Interviewer: This site on the transcription elongation factor GreA mixes greasy side chains with acidic ones and proline-bearing loops. How does a small protein cover the nonpolar parts without stranding polar groups away from water?

The target sequence is: MDKYKKVKFTAEGFERVSAELQELIEVKRPEVIAAVAEARSHGDLRENAAYDVARQDQAMLEKRITELEETLRNAEIMDDGDSDTSIVGMGRTVTVDFDGDEEVYKIVGPAEAQPMKNEISEESPIGSQMKGRRVGDVFTVETPGGPAQITIKSIT

The starting minibinder is: SGKPRIGFNIYVFTSSAKLMKANGASDEELRQFYKEFRAYLIENGASEKALEEQKQEFLKVLAQ

A model of the two together, with the target as the first chain:
Amino acid sequence: MDKYKKVKFTAEGFERVSAELQELIEVKRPEVIAAVAEARSHGDLRENAAYDVARQDQAMLEKRITELEETLRNAEIMDDGDSDTSIVGMGRTVTVDFDGDEEVYKIVGPAEAQPMKNEISEESPIGSQMKGRRVGDVFTVETPGGPAQITIKSIT
Amino acid sequence: SGKPRIGFNIYVFTSSAKLMKANGASDEELRQFYKEFRAYLIENGASEKALEEQKQEFLKVLAQ
């Protein structure tokens, strides 16, 4: 087994996440460092809520940077040149029917997924359920409102 | 209907949160994602009942 877990990316996702990392390092990190310094200048640090918040923001930012650096170091950019376009897989855009409504999602790698922008990971429960399916396939998922039927309407 | 895709969106939220946790996201990171998705659901017209359902699904993810 490889010591370093590979992380699947679309080419577009890799570029976007790389740009995100660069912005975190070049823009957000200096801003957060400055916010910590500003909060520190306001007196007793033991009872300084602004300092506590700034330190929490800094810790979250540094964790995010470290995670993205490791993720990008282990990136595997998926080649979709010969992919079978008749099945759901990485890089495909899938139209589904859910309870009579059509939804459109792009299937992407786990680190690039943006669910609120209709990009879901092939490794997520919903993505894994769709992976390998063909147009016309119907399956059931467990939702908060009970079992629901999903139909694959198109794959592009 | 073009209005309430809320059930599917809650399922997408839950699916994404489970993956984040499986990949080592901390509770703090999961709570941040929950907060952002809750705002997205509100923007898309989620009812109080739907938001409570999202909350309950999120609590299940944290407990896993």
């Amino acid at each position: 087994m490889d010591k370093y877990k590979k992380v699947k990316f679309t080419a577009e996702g890799f570029e976007r996440v790389s740009a995100e990392l660069q912005e975190l390092i070049e823009v957000k990190r200096p801003e957060v460092i400055a916010a910590v310094a500003e909060a520190r200048s306001h007196g007793d640090l033991r009872e300084n809520a602004a300092y506590d918040v700034a330190r929490q923001d800094q810790a979250m930012l540094e964790k995010r940077i470290t995670e993205l650096e490791e993720t990008l170091r282990n990136a595997e950019i998926m080649d979709d040149g010969d992919s079978d376009t008749s099945i759901v897989g990485m890089g495909r855009t899938v139209t589904v029917d859910f309870d009579g409504d059509e939804e459109v999602y792009k299937i992407v790698g786990p680190a690039e997924a943006q669910p609120m922008k209709n990009e879901i990971s092939e490794e997520s429960p919903i993505g894994s359920q769709m992976k390998g399916r063909r147009v016309g396939d119907v399956f059931t998922v467990e939702t908060p409102g009970g079992p629901a039927q999903i139909t694959i309407k198109s794959i592009t | 209907s073009g209005k309430p895709r809320i059930g599917f969106n809650i399922y997408v939220f839950t699916s994404s949160a489970k993956l984040m946790k499986a990949n080592g996201a901390s509770d703090e990171e999961l709570r941040q994602f929950y907060k952002e998705f809750r705002a997205y659901l509100i923007e898309n017209g989620a009812s109080e009942k739907a938001l409570e359902e999202q909350k309950q699904e999120f609590l299940k993810v944290l407990a896993q």

Designer: We can compare swaps one at a time, each against the best design so far, which we call the parent. All the structures and binding outcomes here come from computation, and none has been measured.

Interviewer: The first step is Y40I. Binder Y40, in helix 2, rests against target M116.

Designer: The variant is expected to be a weaker binder. It has no reliable placement on the target, so its contacts can't be read. Perhaps the short, branched isoleucine cannot cover methionine as a broad ring does.

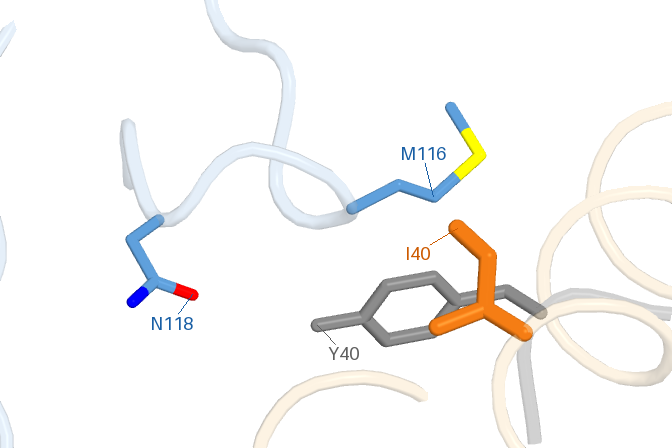
Y40I beside target M116 and N118, with the old side chain gray, the new one orange and target residues blue. The close-ups each come from a single predicted structure, whose polar contacts are dashed; a bond that most other predictions lack is treated as absent in the text.

Interviewer: What about E57K? That glutamate in helix 3 touches target P144.

Designer: It is expected to hurt badly, and the binding arrangement becomes uncertain. Charge reversal may be responsible, though a contact with uncharged proline doesn't explain it.

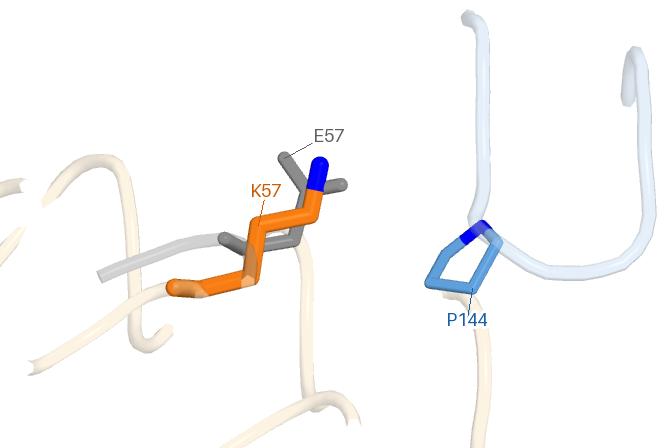
E57K next to target P144.

Interviewer: Next is S15Y. In helix 1, the serine lies against target P125 and I126 and hydrogen-bonds to the I126 backbone.

Designer: By the model, this one is far less likely to bind. No dependable pose emerges. Serine approaches the target backbone closely, so a tyrosine ring probably lacks room.

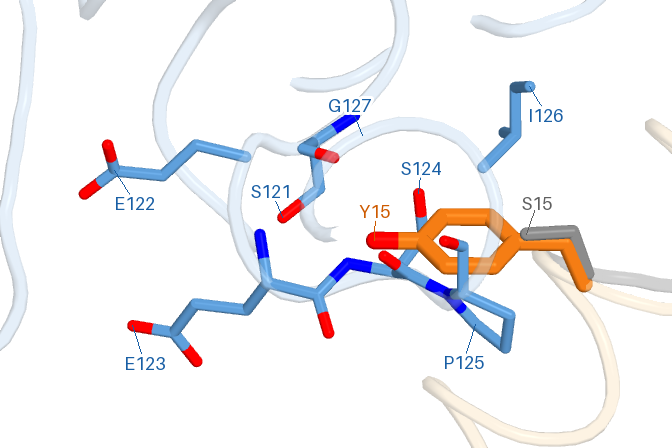
S15Y laid onto the parent's pose, with target residues S121 through G127.

Interviewer: And S15E, replacing that same hydrogen-bonding serine with an acid?

Designer: It is predicted to bind much more weakly. Again the placement is unresolved. Glutamate is longer, and would likely push a charge into a snug, partly nonpolar spot.

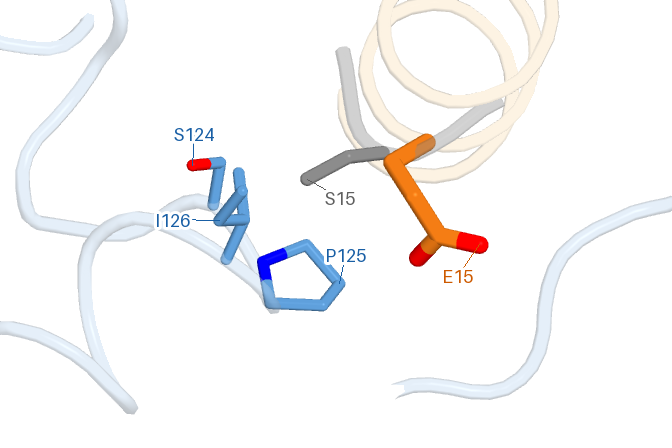
S15E with target S124, P125 and I126.

Interviewer: N9L changes a helix 1 asparagine that only grazes target Y105.

Designer: The modelled interface improves, and this becomes the parent. Leucine also just grazes Y105, but binder F8 gains target I126 and I150, and binder E53 reaches target P144, while binder Y11 loses target T143. Leucine favors helices more than asparagine does, so it may help indirectly by steadying helix 1.

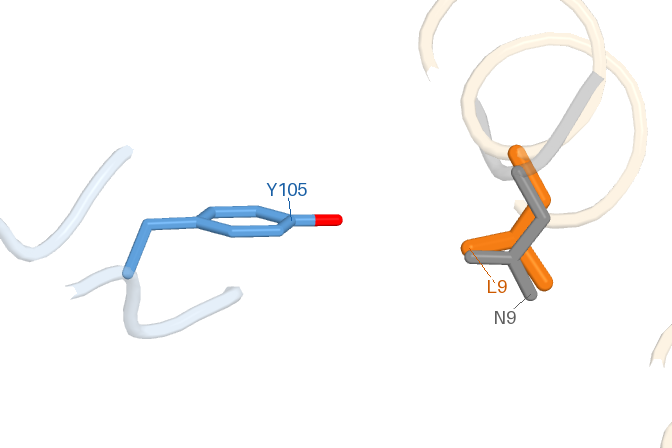
N9L near target Y105.

Interviewer: On that parent, what does Y40L do to the position facing target M116?

Designer: The result is expected to be a much weaker binder. Leucine still meets M116, and binder Y11 and F37 even pick up target T143 and P115, respectively, so the contacts don't account for it. With both aliphatic replacements faring worse, I infer that tyrosine's ring or hydroxyl matters.

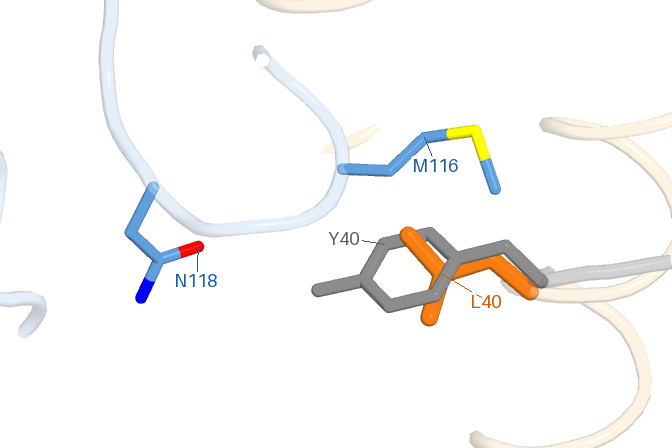
Y40L beside target M116 and N118.

Interviewer: G24Y puts a ring on a binder loop glycine with no lasting target contact.

Designer: Predicted binding is about the same, so the parent stays. Tyrosine finds no steady partner either, which probably explains it. Elsewhere, binder Y11 gains target T143 and P144, binder E53 hydrogen-bonds to the target G145 backbone, and binder F8 loses target I150.

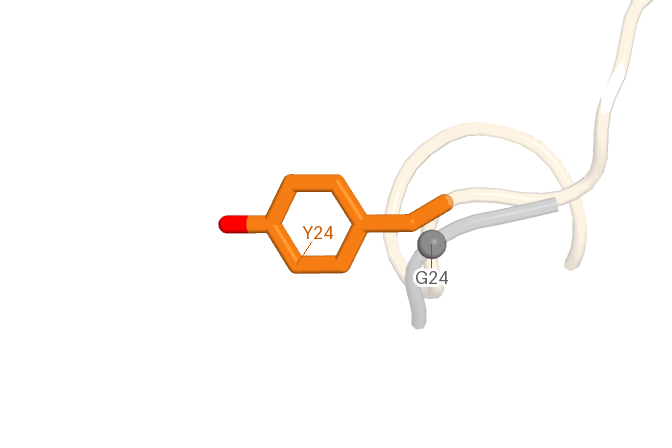
G24Y, with no target residue near enough to draw.

Interviewer: Then F33W. This helix 2 phenylalanine sits on target P115 and M116.

Designer: The modelled interface deteriorates sharply. Tryptophan keeps both partners, and binder Y11 and Y40 add contacts, but binder F8, S16 and E36 lose target I150, P115 and M116, respectively. The larger ring may shift how the helices sit.

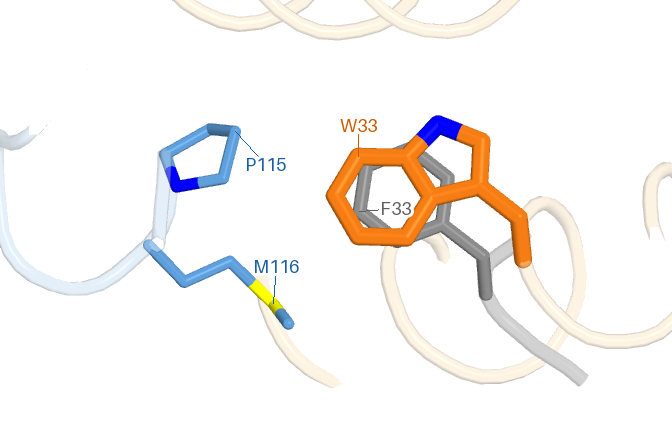
F33W against target P115 and M116.

Interviewer: How about S1N, at the binder's tip, where serine has no regular partner?

Designer: It is expected to make little difference and isn't kept. Asparagine forms no stable contact either, presumably because this end lies outside the interface.

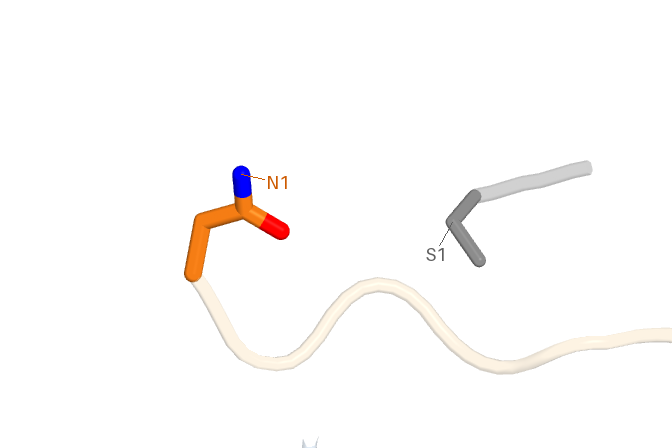
S1N, with the old binder laid onto the new pose and no target residue close enough to show.

Interviewer: R5N replaces a binder loop arginine that forms a salt bridge with target E103.

Designer: This variant is predicted to bind much more tightly and takes over as parent. Asparagine nestles against target F98 and D101, hydrogen-bonds to D101, and uses its backbone to bond to E103. Binder Y11 gains target T143 and P144, and binder Y40 bonds to the target M116 backbone, though binder F8 loses target I150. Exposed salt bridges often contribute little because water competes for both charges. The shorter residue probably lets the loop fit more closely.

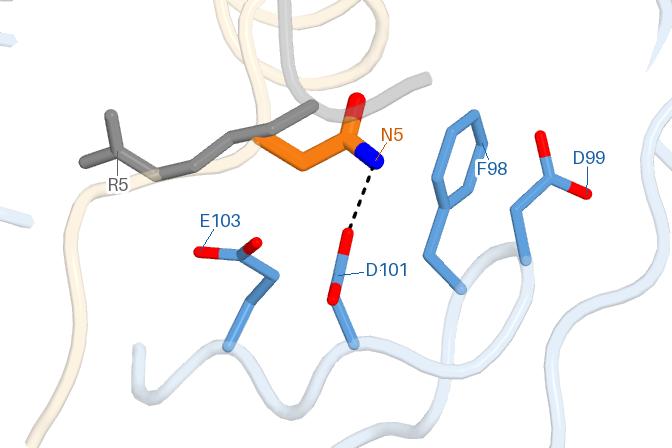
R5N among target F98, D99, D101 and E103.

Interviewer: The next step is N23K. This helix 1 asparagine brushes target M1 and P110.

Designer: By the model, it is about as likely to bind, and the parent stands. Lysine makes a salt bridge with target E123 but also approaches the target's positive K5. Attraction and repulsion may cancel.

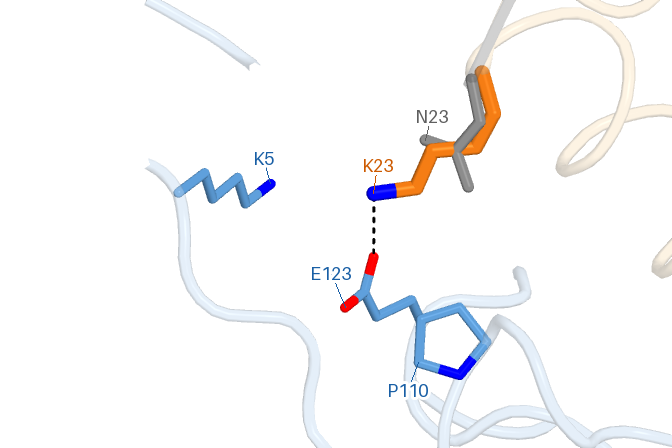
N23K with target K5, P110 and E123.

Interviewer: What of S15L, a nonpolar swap for the serine at target P125 and I126?

Designer: It is expected to hurt greatly. No trustworthy pose remains. Those neighbors are nonpolar, but leucine adds bulk and has no hydrogen-bonding side chain, and either could be the trouble.

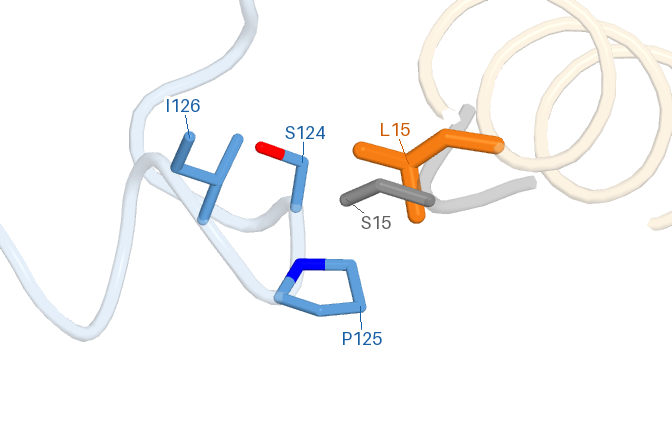
S15L with target S124, P125 and I126.

Interviewer: L9I exchanges isomers where the binder skims target Y105.

Designer: Isoleucine is predicted to bind more weakly, so leucine stays. The faint Y105 contact persists, but binder Y11 loses target P144, and target M116 loses both its contact with binder F33 and its hydrogen bond with binder Y40. Isoleucine branches next to the backbone and suits helices less well, which fits an indirect role for this position.

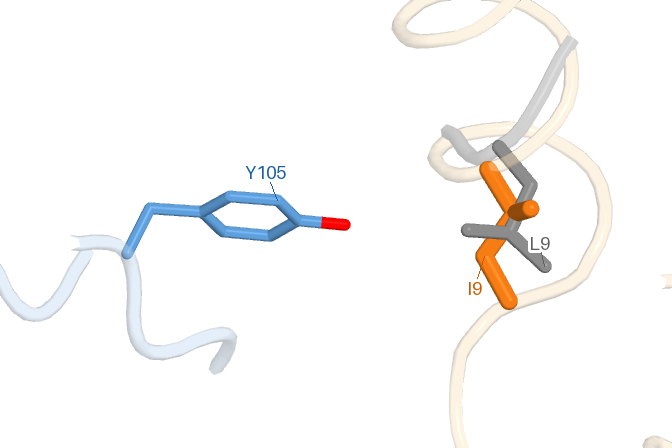
L9I near target Y105.

Interviewer: And F33E, putting an acid in place of the ring on target P115 and M116?

Designer: That is expected to be a weaker binder. Glutamate makes no steady contact. Binder F13 takes up both partners, but binder S16 leaves P115 and binder Y40 loses its bond to M116. Taken with tryptophan, this suggests a patch suited to a nonpolar group of phenylalanine's size.

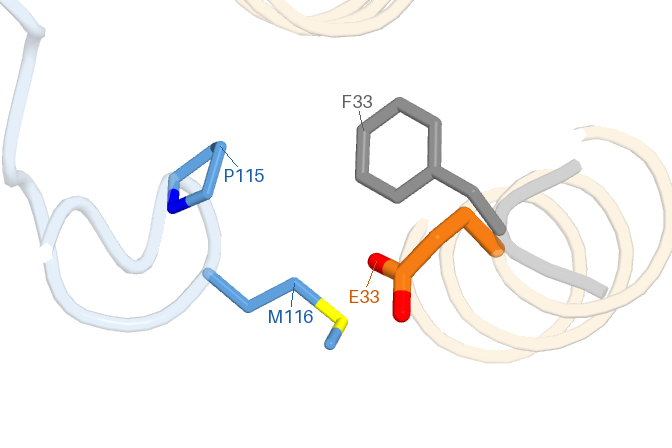
F33E beside target P115 and M116.

Interviewer: E29D shortens a helix 2 acid that pairs with target K63 and lies near target E67.

Designer: The modelled interface is about as good as before, and the swap isn't carried forward. Aspartate keeps both the salt bridge and the nearby like charge, although binder E28 slips off target M60. Side-chain length seems to matter little between these two acids.

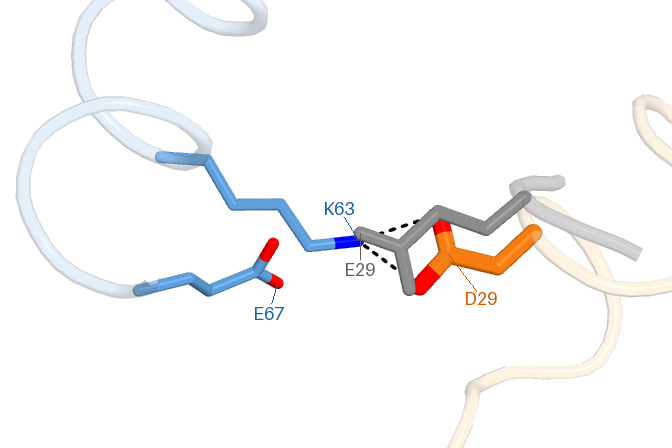
E29D with target K63 and E67.

Interviewer: Now Y11V. This helix 1 tyrosine spans target I126, V141, T143 and P144.

Designer: The swap is expected to help, and it gives the new parent. Valine touches only V141, but binder F8 gains target V96 and I150, and binder S15 adds a hydrogen bond to target S124. Binder F33 and E36 lose target M116. Removing the large ring may let helix 1 settle better, so a residue with many neighbors isn't necessarily the best fit.

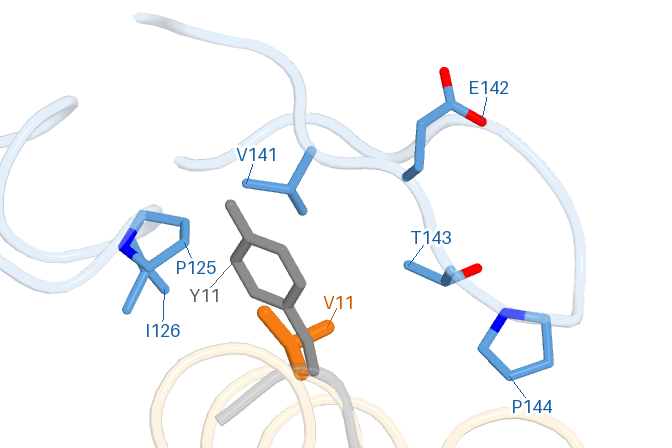
Y11V with target P125, I126 and V141 through P144.

Interviewer: What happens with S15H, now that the serine bonds to target S124 as well as the I126 backbone?

Designer: It is less likely to bind, by the model. Histidine keeps the P125 and I126 contacts and the backbone bond, but gives up the bond to S124. Binder F8 loses target I150, and binder K18 loses target P125. Its polar ring seems to mimic serine only in part.

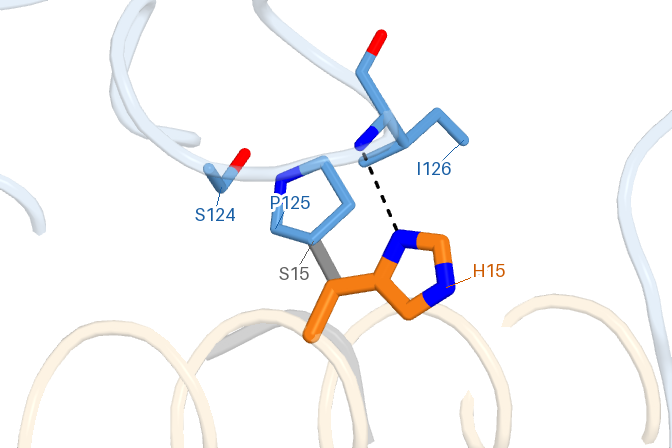
S15H with target S124, P125 and I126.

Interviewer: Which design ranks highest overall?

Designer: R5N+N9L+Y11V, which has a confidently modelled interface and is expected to be a much stronger binder than the start.

Its sequence is: SGKPNIGFLIVVFTSSAKLMKANGASDEELRQFYKEFRAYLIENGASEKALEEQKQEFLKVLAQ

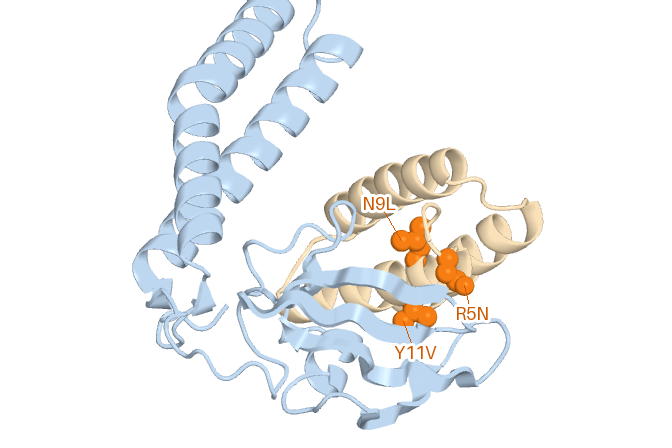
The final complex, with the target pale blue, the binder pale orange and the side chains of R5N+N9L+Y11V as orange spheres.

Interviewer: So what does this target want from a binder?

Designer: The predictions favor a closely seated helix 1. Binder F8 covers the nonpolar patch of target V96, F98, Y105, I126 and I150, though no swap tests it. On the same helix, they favor leucine at 9, a compact valine at 11 against target V141, and a small hydrogen-bonding serine at 15 by target S124 and I126. In the preceding loop, asparagine at 5 suits target D101 and E103 better than arginine does.

On helix 2, they favor phenylalanine at 33 and tyrosine at 40 over target P115 and M116, and on helix 3, glutamate over lysine at 57. The swaps at binder positions 1, 23, 24 and 29 change little. What the predictions argue against is bulk at 15, a larger ring or an acid at 33, branched aliphatic residues at 40, and reversing the charge at 57.